Client: My target is a phage protein, and the site mixes greasy side chains with acidic and basic ones across helices, strands and loops. How does a binder cover such a surface without stranding a charge away from water?

The target sequence is: MRVKLRGERDLEKILAKRFGKSQMQRVVDQALIKGGEKVADIIRQNMQSFADTGKSARATAVSKPVTVNGLREVKIHWQDSTERWRIIHLNEYGHFDKAGKWVNTAGKGVIENAMRQGRNVYFATVKDELRKL

My starting minibinder is: MTRPSKPRRFTYEDDDFRYDLVISRVPPAPDPDGPGYWVVAVTGSAADLDPPFPPAFRLPGDATFDEVREIAQLFAEAFARVYRRELRRLRRR

Consultant: We can take that mutant by mutant, comparing each with the parent sequence, meaning the best design so far. The structures and outcomes alike come from computed models of the interface, and none is measured.

Client: The binder's Pro60 rests against target Asn91, Tyr122 and Phe123, and its Arg81 hydrogen-bonds to the target backbone at Leu130 and Leu133. Would ordering Pro60 to Thr with Arg81 to Val give me a better binder?

Consultant: No, a far worse one is predicted, with no reliable bound arrangement. Valine's side chain cannot donate hydrogen bonds, and threonine may suit the aromatic patch less well than proline, but either substitution could be responsible.

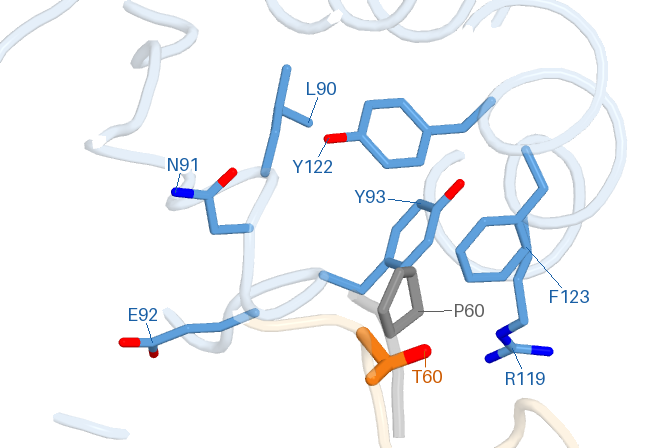
Pro60 to Thr, with the old side chain gray, the new one orange and target residues, including Asn91, Tyr122 and Phe123, blue. Throughout, dashed lines are the polar contacts of just the one model drawn; a bond that most other predictions lack is treated as absent in the text.

Client: Binder Tyr37 lies against target Glu92, and binder Glu70 forms salt bridges with target Lys127 and Arg131. Does the mutant with Tyr37 to Asp and Glu70 to Lys hold on more tightly?

Consultant: Seemingly not; its predicted grip loosens greatly, and its placement becomes uncertain. Both substitutions put like charges together, so repulsion is a plausible cause.

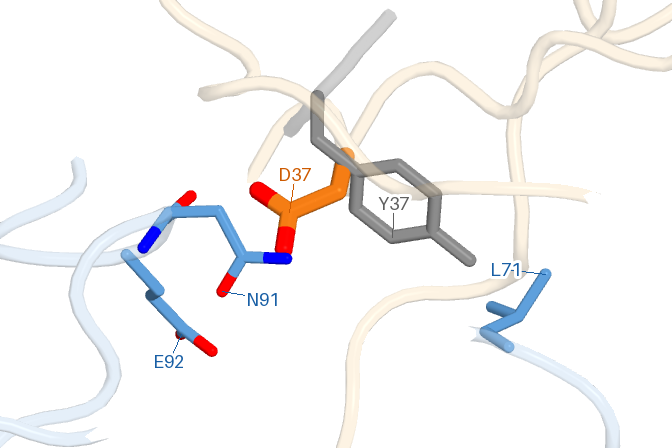
Tyr37 to Asp beside target Leu71, Asn91 and Glu92.

Client: In the binder's helix, Glu86 touches target Gln23, and Arg91 pairs with target Glu12. Would Glu86 to Pro with Arg91 to His hurt the grip?

Consultant: Yes, predicted binding weakens severely, and no dependable complex emerges. Proline may disrupt the helix, while mostly neutral histidine is a poor partner for glutamate.

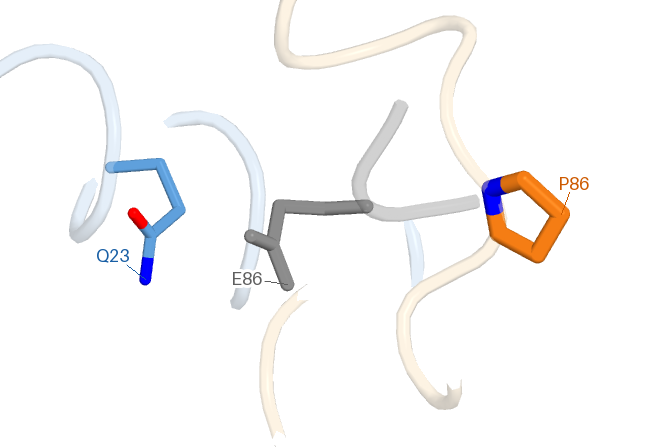
Glu86 to Pro near target Gln23, with the mutant laid onto the parent's pose.

Client: Binder loop residue Asp33 has no steady partner, while binder strand residue Arg58 bridges to target Glu73 and Glu92. Say what Asp33 to Ala with Arg58 to Lys does to the interaction.

Consultant: It tightens the modelled interaction, so this becomes the parent sequence. Lysine keeps the salt bridges and the packing on target Leu71 and Asn91, and a backbone hydrogen bond appears between binder Ala33 and target Asn104. The loop may settle closer, though neither substitution can take sole credit.

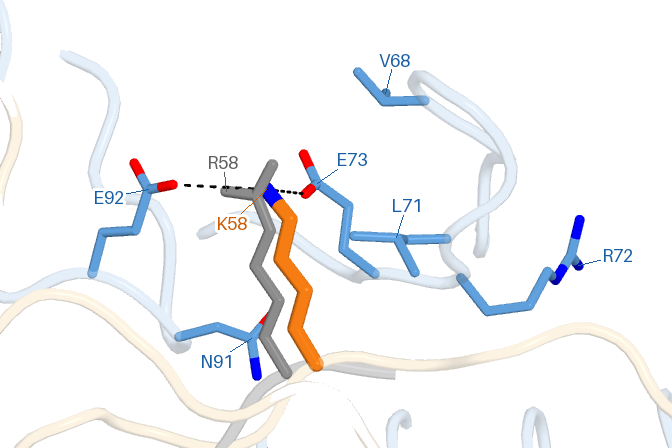
Arg58 to Lys among target Leu71, Glu73, Asn91 and Glu92.

Client: Binder Asp14, in a strand, makes no lasting contact, and binder Gly34, in a loop, grazes target Asn104. What's the verdict on Asp14 to Ile with Gly34 to Arg?

Consultant: Neutral. Predicted binding is about unchanged, so the parent sequence stays. The isoleucine finds no partner, the arginine only brushes target His95, and contacts elsewhere are both gained and lost.

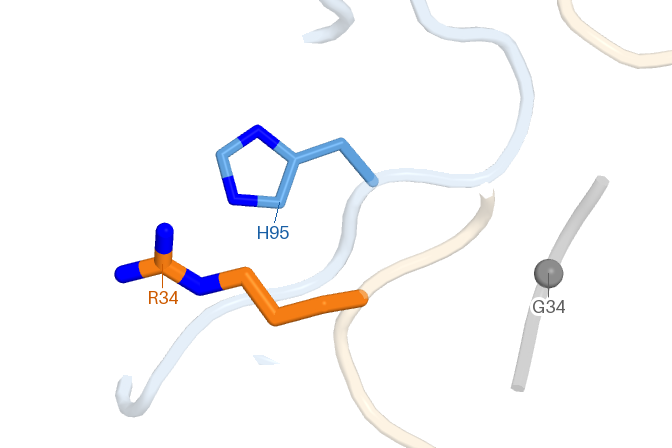
Gly34 to Arg near target His95, with the old binder laid onto the new pose.

Client: The binder's helix sets Phe75 against target Met24, Val28 and Leu130, and its Arg81 bonds to the backbone at the target's tail. Would ordering Phe75 to Trp with Arg81 to Asp give me a better binder?

Consultant: No, a much worse one in the predictions. Tryptophan loses target Met24, and aspartate gives up the hydrogen bonds, scarcely reaching target Leu133. The larger ring may fit poorly, and an acid probably suits backbone carbonyls badly.

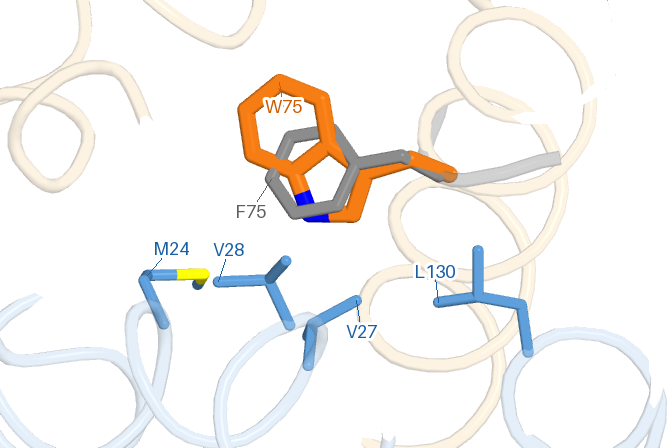
Phe75 to Trp with target Met24, Val27, Val28 and Leu130.

Client: Binder Lys58 pairs with target Glu73 and Glu92, and binder Glu67 with target Arg119. Does the mutant with Lys58 to Tyr and Glu67 to Lys hold on more tightly?

Consultant: Seemingly not; the computed grip is far looser, with no trustworthy docking. Removing a positive charge beside acids and adding one beside arginine probably spoils the charge matching.

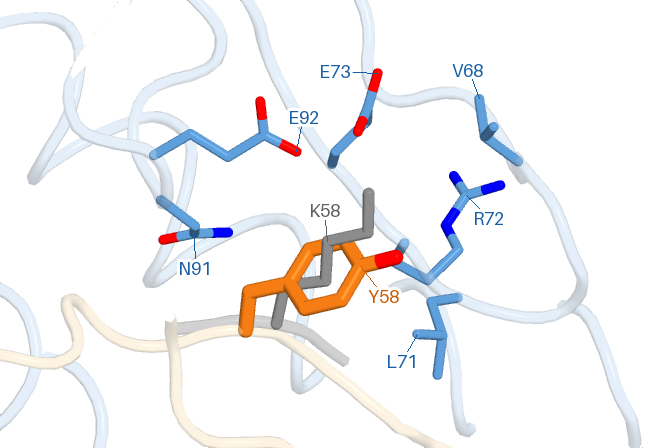
Lys58 to Tyr among target Leu71, Glu73, Asn91 and Glu92.

Client: Binder Leu59 just reaches target Asn91, and binder Ala78 sits against target Leu130. Would Leu59 to Asp with Ala78 to Arg hurt the grip?

Consultant: Yes, binding is expected to weaken drastically, and the binder has no clear placement. Aspartate may disturb packing around the binder's strand, while arginine may crowd its helix against the target.

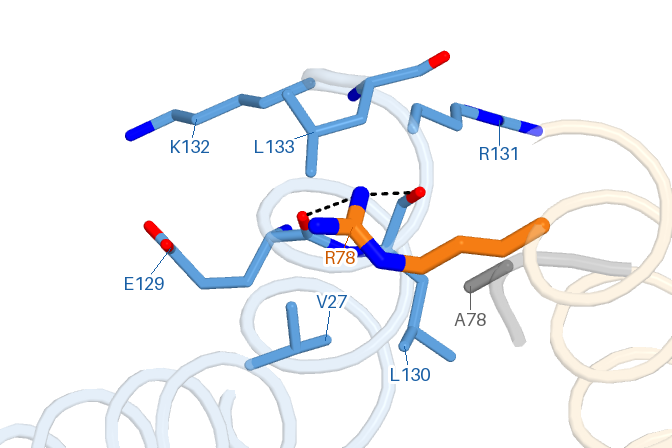
Ala78 to Arg near target Val27, Leu130 and Leu133.

Client: Binder Leu74 lies along target Lys127, Leu130 and Arg131, while binder Leu59 still skims target Asn91. Say what Leu59 to Ile with Leu74 to Thr does.

Consultant: It loosens the predicted interaction. Isoleucine picks up target Phe123, but threonine retains only target Leu130. Leucine probably covers the hydrocarbon stems of those basic residues better than a small polar side chain can, although the substitutions aren't separated.

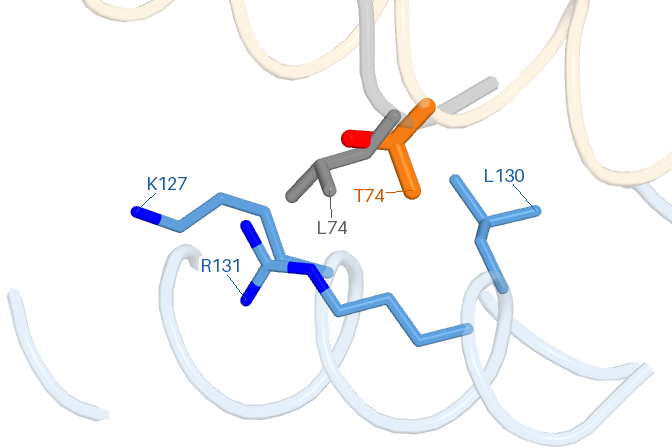
Leu74 to Thr with target Lys127, Leu130 and Arg131.

Client: Binder Pro55 meets target Arg72, and binder Ile71 meets target Phe123, Val126 and Lys127. What's the verdict on Pro55 to Val with Ile71 to Val?

Consultant: Favourable: predicted binding improves, and both join the parent sequence. Binder Val55 now contacts target Met24 and Gln25, while binder Val71 keeps target Phe123 and Lys127. Binder Val82 also gains target Val27. Valine may suit the strand better than proline, and the trimmed helix may seat differently, but their shares are unknown.

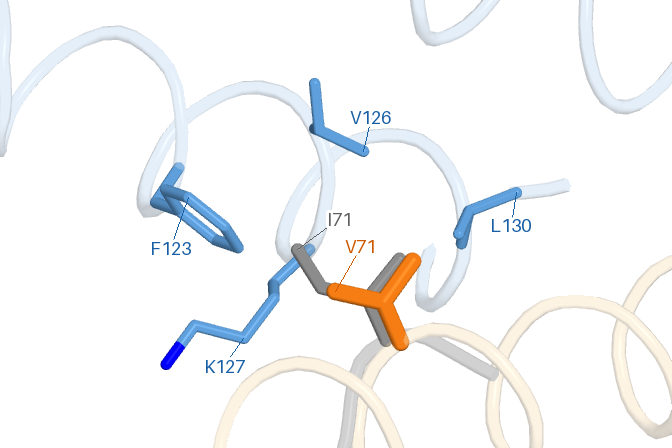
Ile71 to Val with target Phe123, Val126, Lys127 and Leu130.

Client: Binder Gly34 now has no steady contact. Would ordering Gly34 to Arg alone give me a better binder?

Consultant: No, a worse one is predicted. Arginine merely grazes target Phe96, and contacts around binder Lys58 rearrange. The loop may need glycine's backbone freedom.

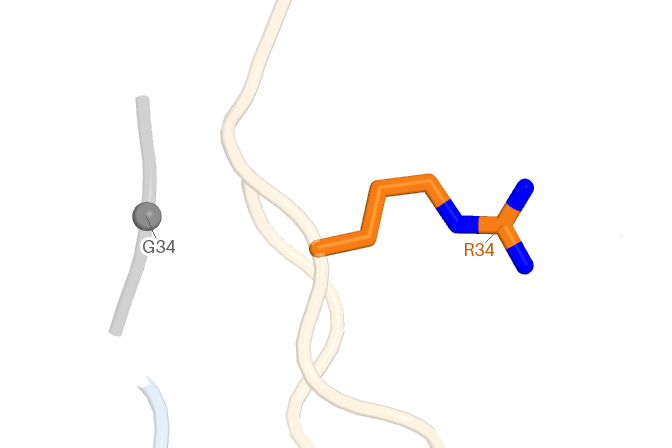
Gly34 to Arg, with the old binder laid onto the new pose and no target residue close enough to draw.

Client: Binder Asp14 likewise lacks a target partner. Does the mutant with only Asp14 to Ile hold on more tightly?

Consultant: Seemingly yes, by the prediction, and it becomes the parent sequence. Isoleucine makes no steady contact either, though binder Leu59 gains target Phe123 and binder Tyr37 loses target Asn91. The contacts don't readily explain the gain. Isoleucine favours strands and may steady the fold, a benefit perhaps cancelled earlier by Gly34 to Arg.

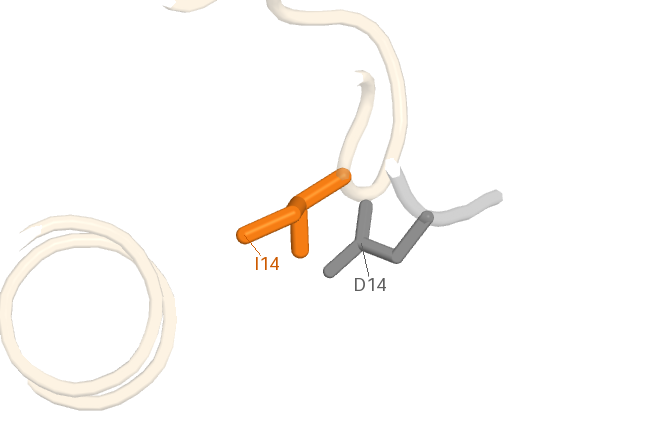
Asp14 to Ile, with no target residue near enough to show.

Client: With Ile14 in the binder and its Gly34 still free of the target, would Gly34 to Arg hurt the grip?

Consultant: Yes, it would weaken modelled binding. Arginine now lies against target Phe96, but binder Pro30 loses target Trp102, which again suggests an unsettled loop.

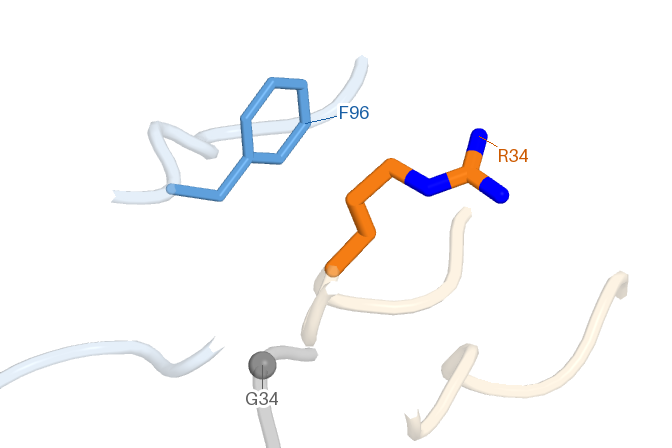
Gly34 to Arg beside target Phe96, with the old binder laid onto the new pose.

Client: In another binder loop, Asp48 lightly touches target Lys13. Say what Asp48 to Tyr does together with Gly34 to Arg.

Consultant: The pair loosens the computed interaction. Tyrosine settles against target Glu12 and Lys13, but arginine finds no partner, binder Leu49 loses target Lys13, and binder Pro30 again loses target Trp102. Since the arginine is unfavourable alone, tyrosine's own effect is unclear.

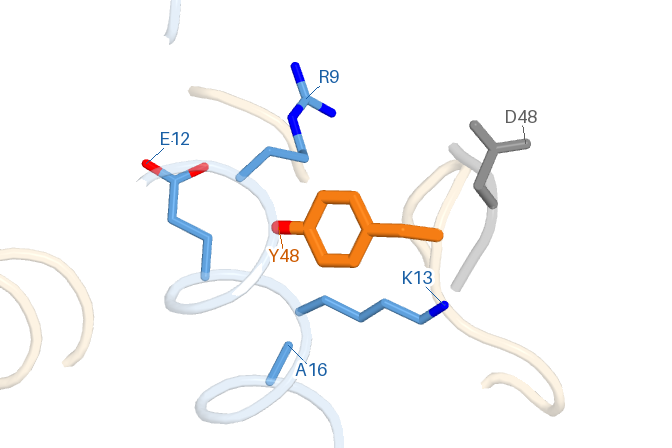
Asp48 to Tyr with target Arg9, Glu12, Lys13 and Ala16.

Client: Binder Phe53, in a strand, covers Gly20, Lys21 and Met24 on a target helix. What's the verdict on Phe53 to Gln?

Consultant: Unfavourable, with weaker predicted binding. Glutamine keeps only target Lys21. A broad ring probably covers the shallow surface around glycine and methionine better than a flexible amide.

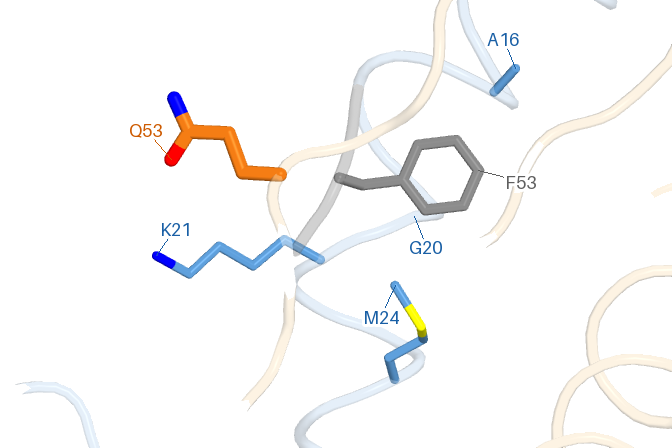
Phe53 to Gln with target Ala16, Gly20, Lys21 and Met24.

Client: Binder Gly44 hardly reaches target Met24, while binder Asp62 hydrogen-bonds to target Tyr93 and pairs with target Arg119. Would ordering Gly44 to Gln with Asp62 to Gly give me a better binder?

Consultant: No, a worse one is expected. Glutamine gains packing on target Met24, but glycine keeps none of aspartate's contacts. Losing that polar anchor in the loop may outweigh the gain.

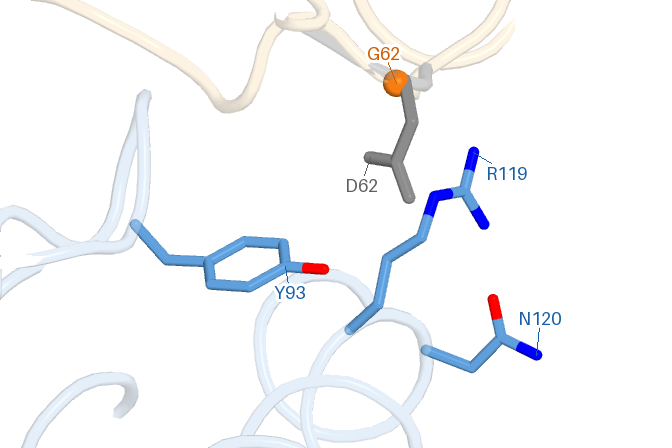
Asp62 to Gly with target Tyr93, Arg119 and Asn120.

Client: Binder Ala47 sits in a loop with no regular target contact. Does the Ala47 to Ser mutant hold on more tightly?

Consultant: Seemingly not; its predicted grip loosens sharply. Serine has no steady contact either, but binder Leu49 loses target Ala16, and binder Phe53 loses target Gly20 and Met24. The hydroxyl may reshape the loop and displace those neighbours.

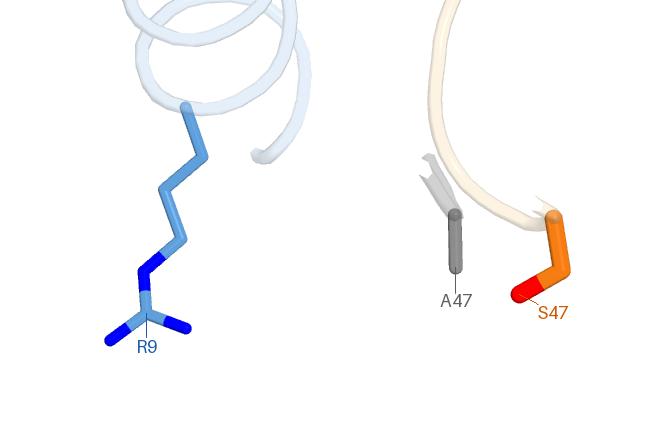
Ala47 to Ser near target Arg9.

Client: Binder Ala56 pairs backbone to backbone with target Arg72, and binder Glu70 bridges to target Lys127 and Arg131. Would Ala56 to Glu with Glu70 to Asp hurt the grip?

Consultant: Yes, predicted binding weakens greatly. The new glutamate keeps the backbone bond and touches target Leu71, while aspartate loses target Arg131. Shorter reach could matter, as could adding an acid near the target's acidic patch.

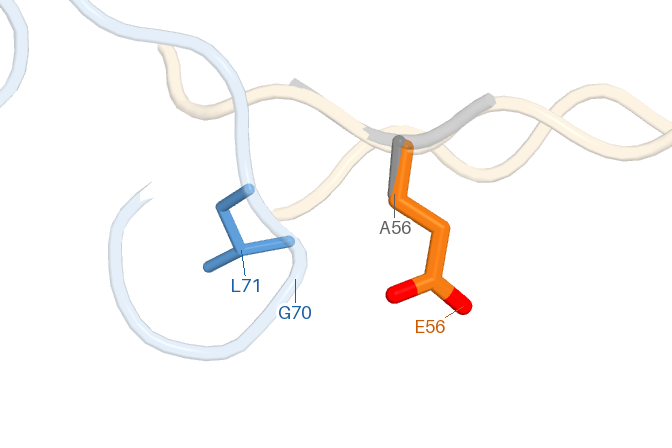
Ala56 to Glu beside target Gly70 and Leu71.

Client: Which design comes out best overall?

Consultant: The one carrying Asp14 to Ile, Asp33 to Ala, Pro55 to Val, Arg58 to Lys and Ile71 to Val. It is predicted to bind far better than the start, with a confidently modelled interface.

Its sequence is: MTRPSKPRRFTYEIDDFRYDLVISRVPPAPDPAGPGYWVVAVTGSAADLDPPFPVAFKLPGDATFDEVREVAQLFAEAFARVYRRELRRLRRR

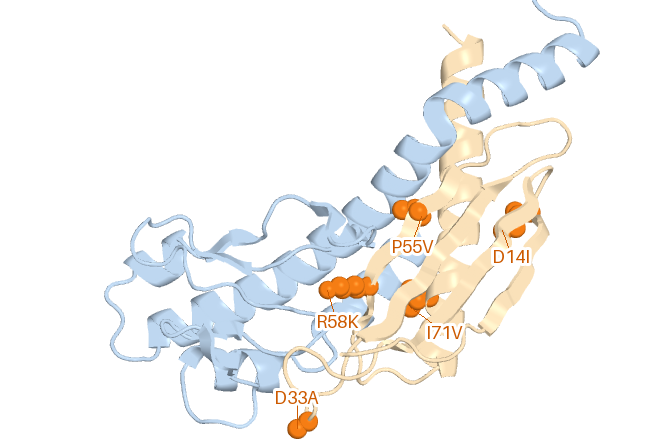
The final complex, with the target pale blue, the binder pale orange and side chains that differ from the start as orange spheres.

Client: So what does this target want from a binder?

Consultant: The predictions favour a nonpolar core bordered by matched charges. Aromatic binder residues Phe53, Phe75 and Phe79 join Val55 around target Met24. The binder's Pro60 and Val71 meet target Phe123, while its Leu74 and small Ala78 cover target Leu130. The binder's strand also pairs its backbone with target Arg72.

Around that core, they favour a positive residue at binder position 58 for target Glu73 and Glu92, an acid at 62 for target Tyr93 and Arg119, glutamate's reach at 70 for target Lys127 and Arg131, and arginine at 81 for the backbone of the target's tail. Much of this rests on paired substitutions, so individual preferences remain inferences.

Away from direct contact, the models prefer the binder with Ile14, Gly34 and Ala47. They argue against facing like charges, putting proline in the helix, making nonpolar contacts polar, and accepting a new loop contact that costs the packing around it.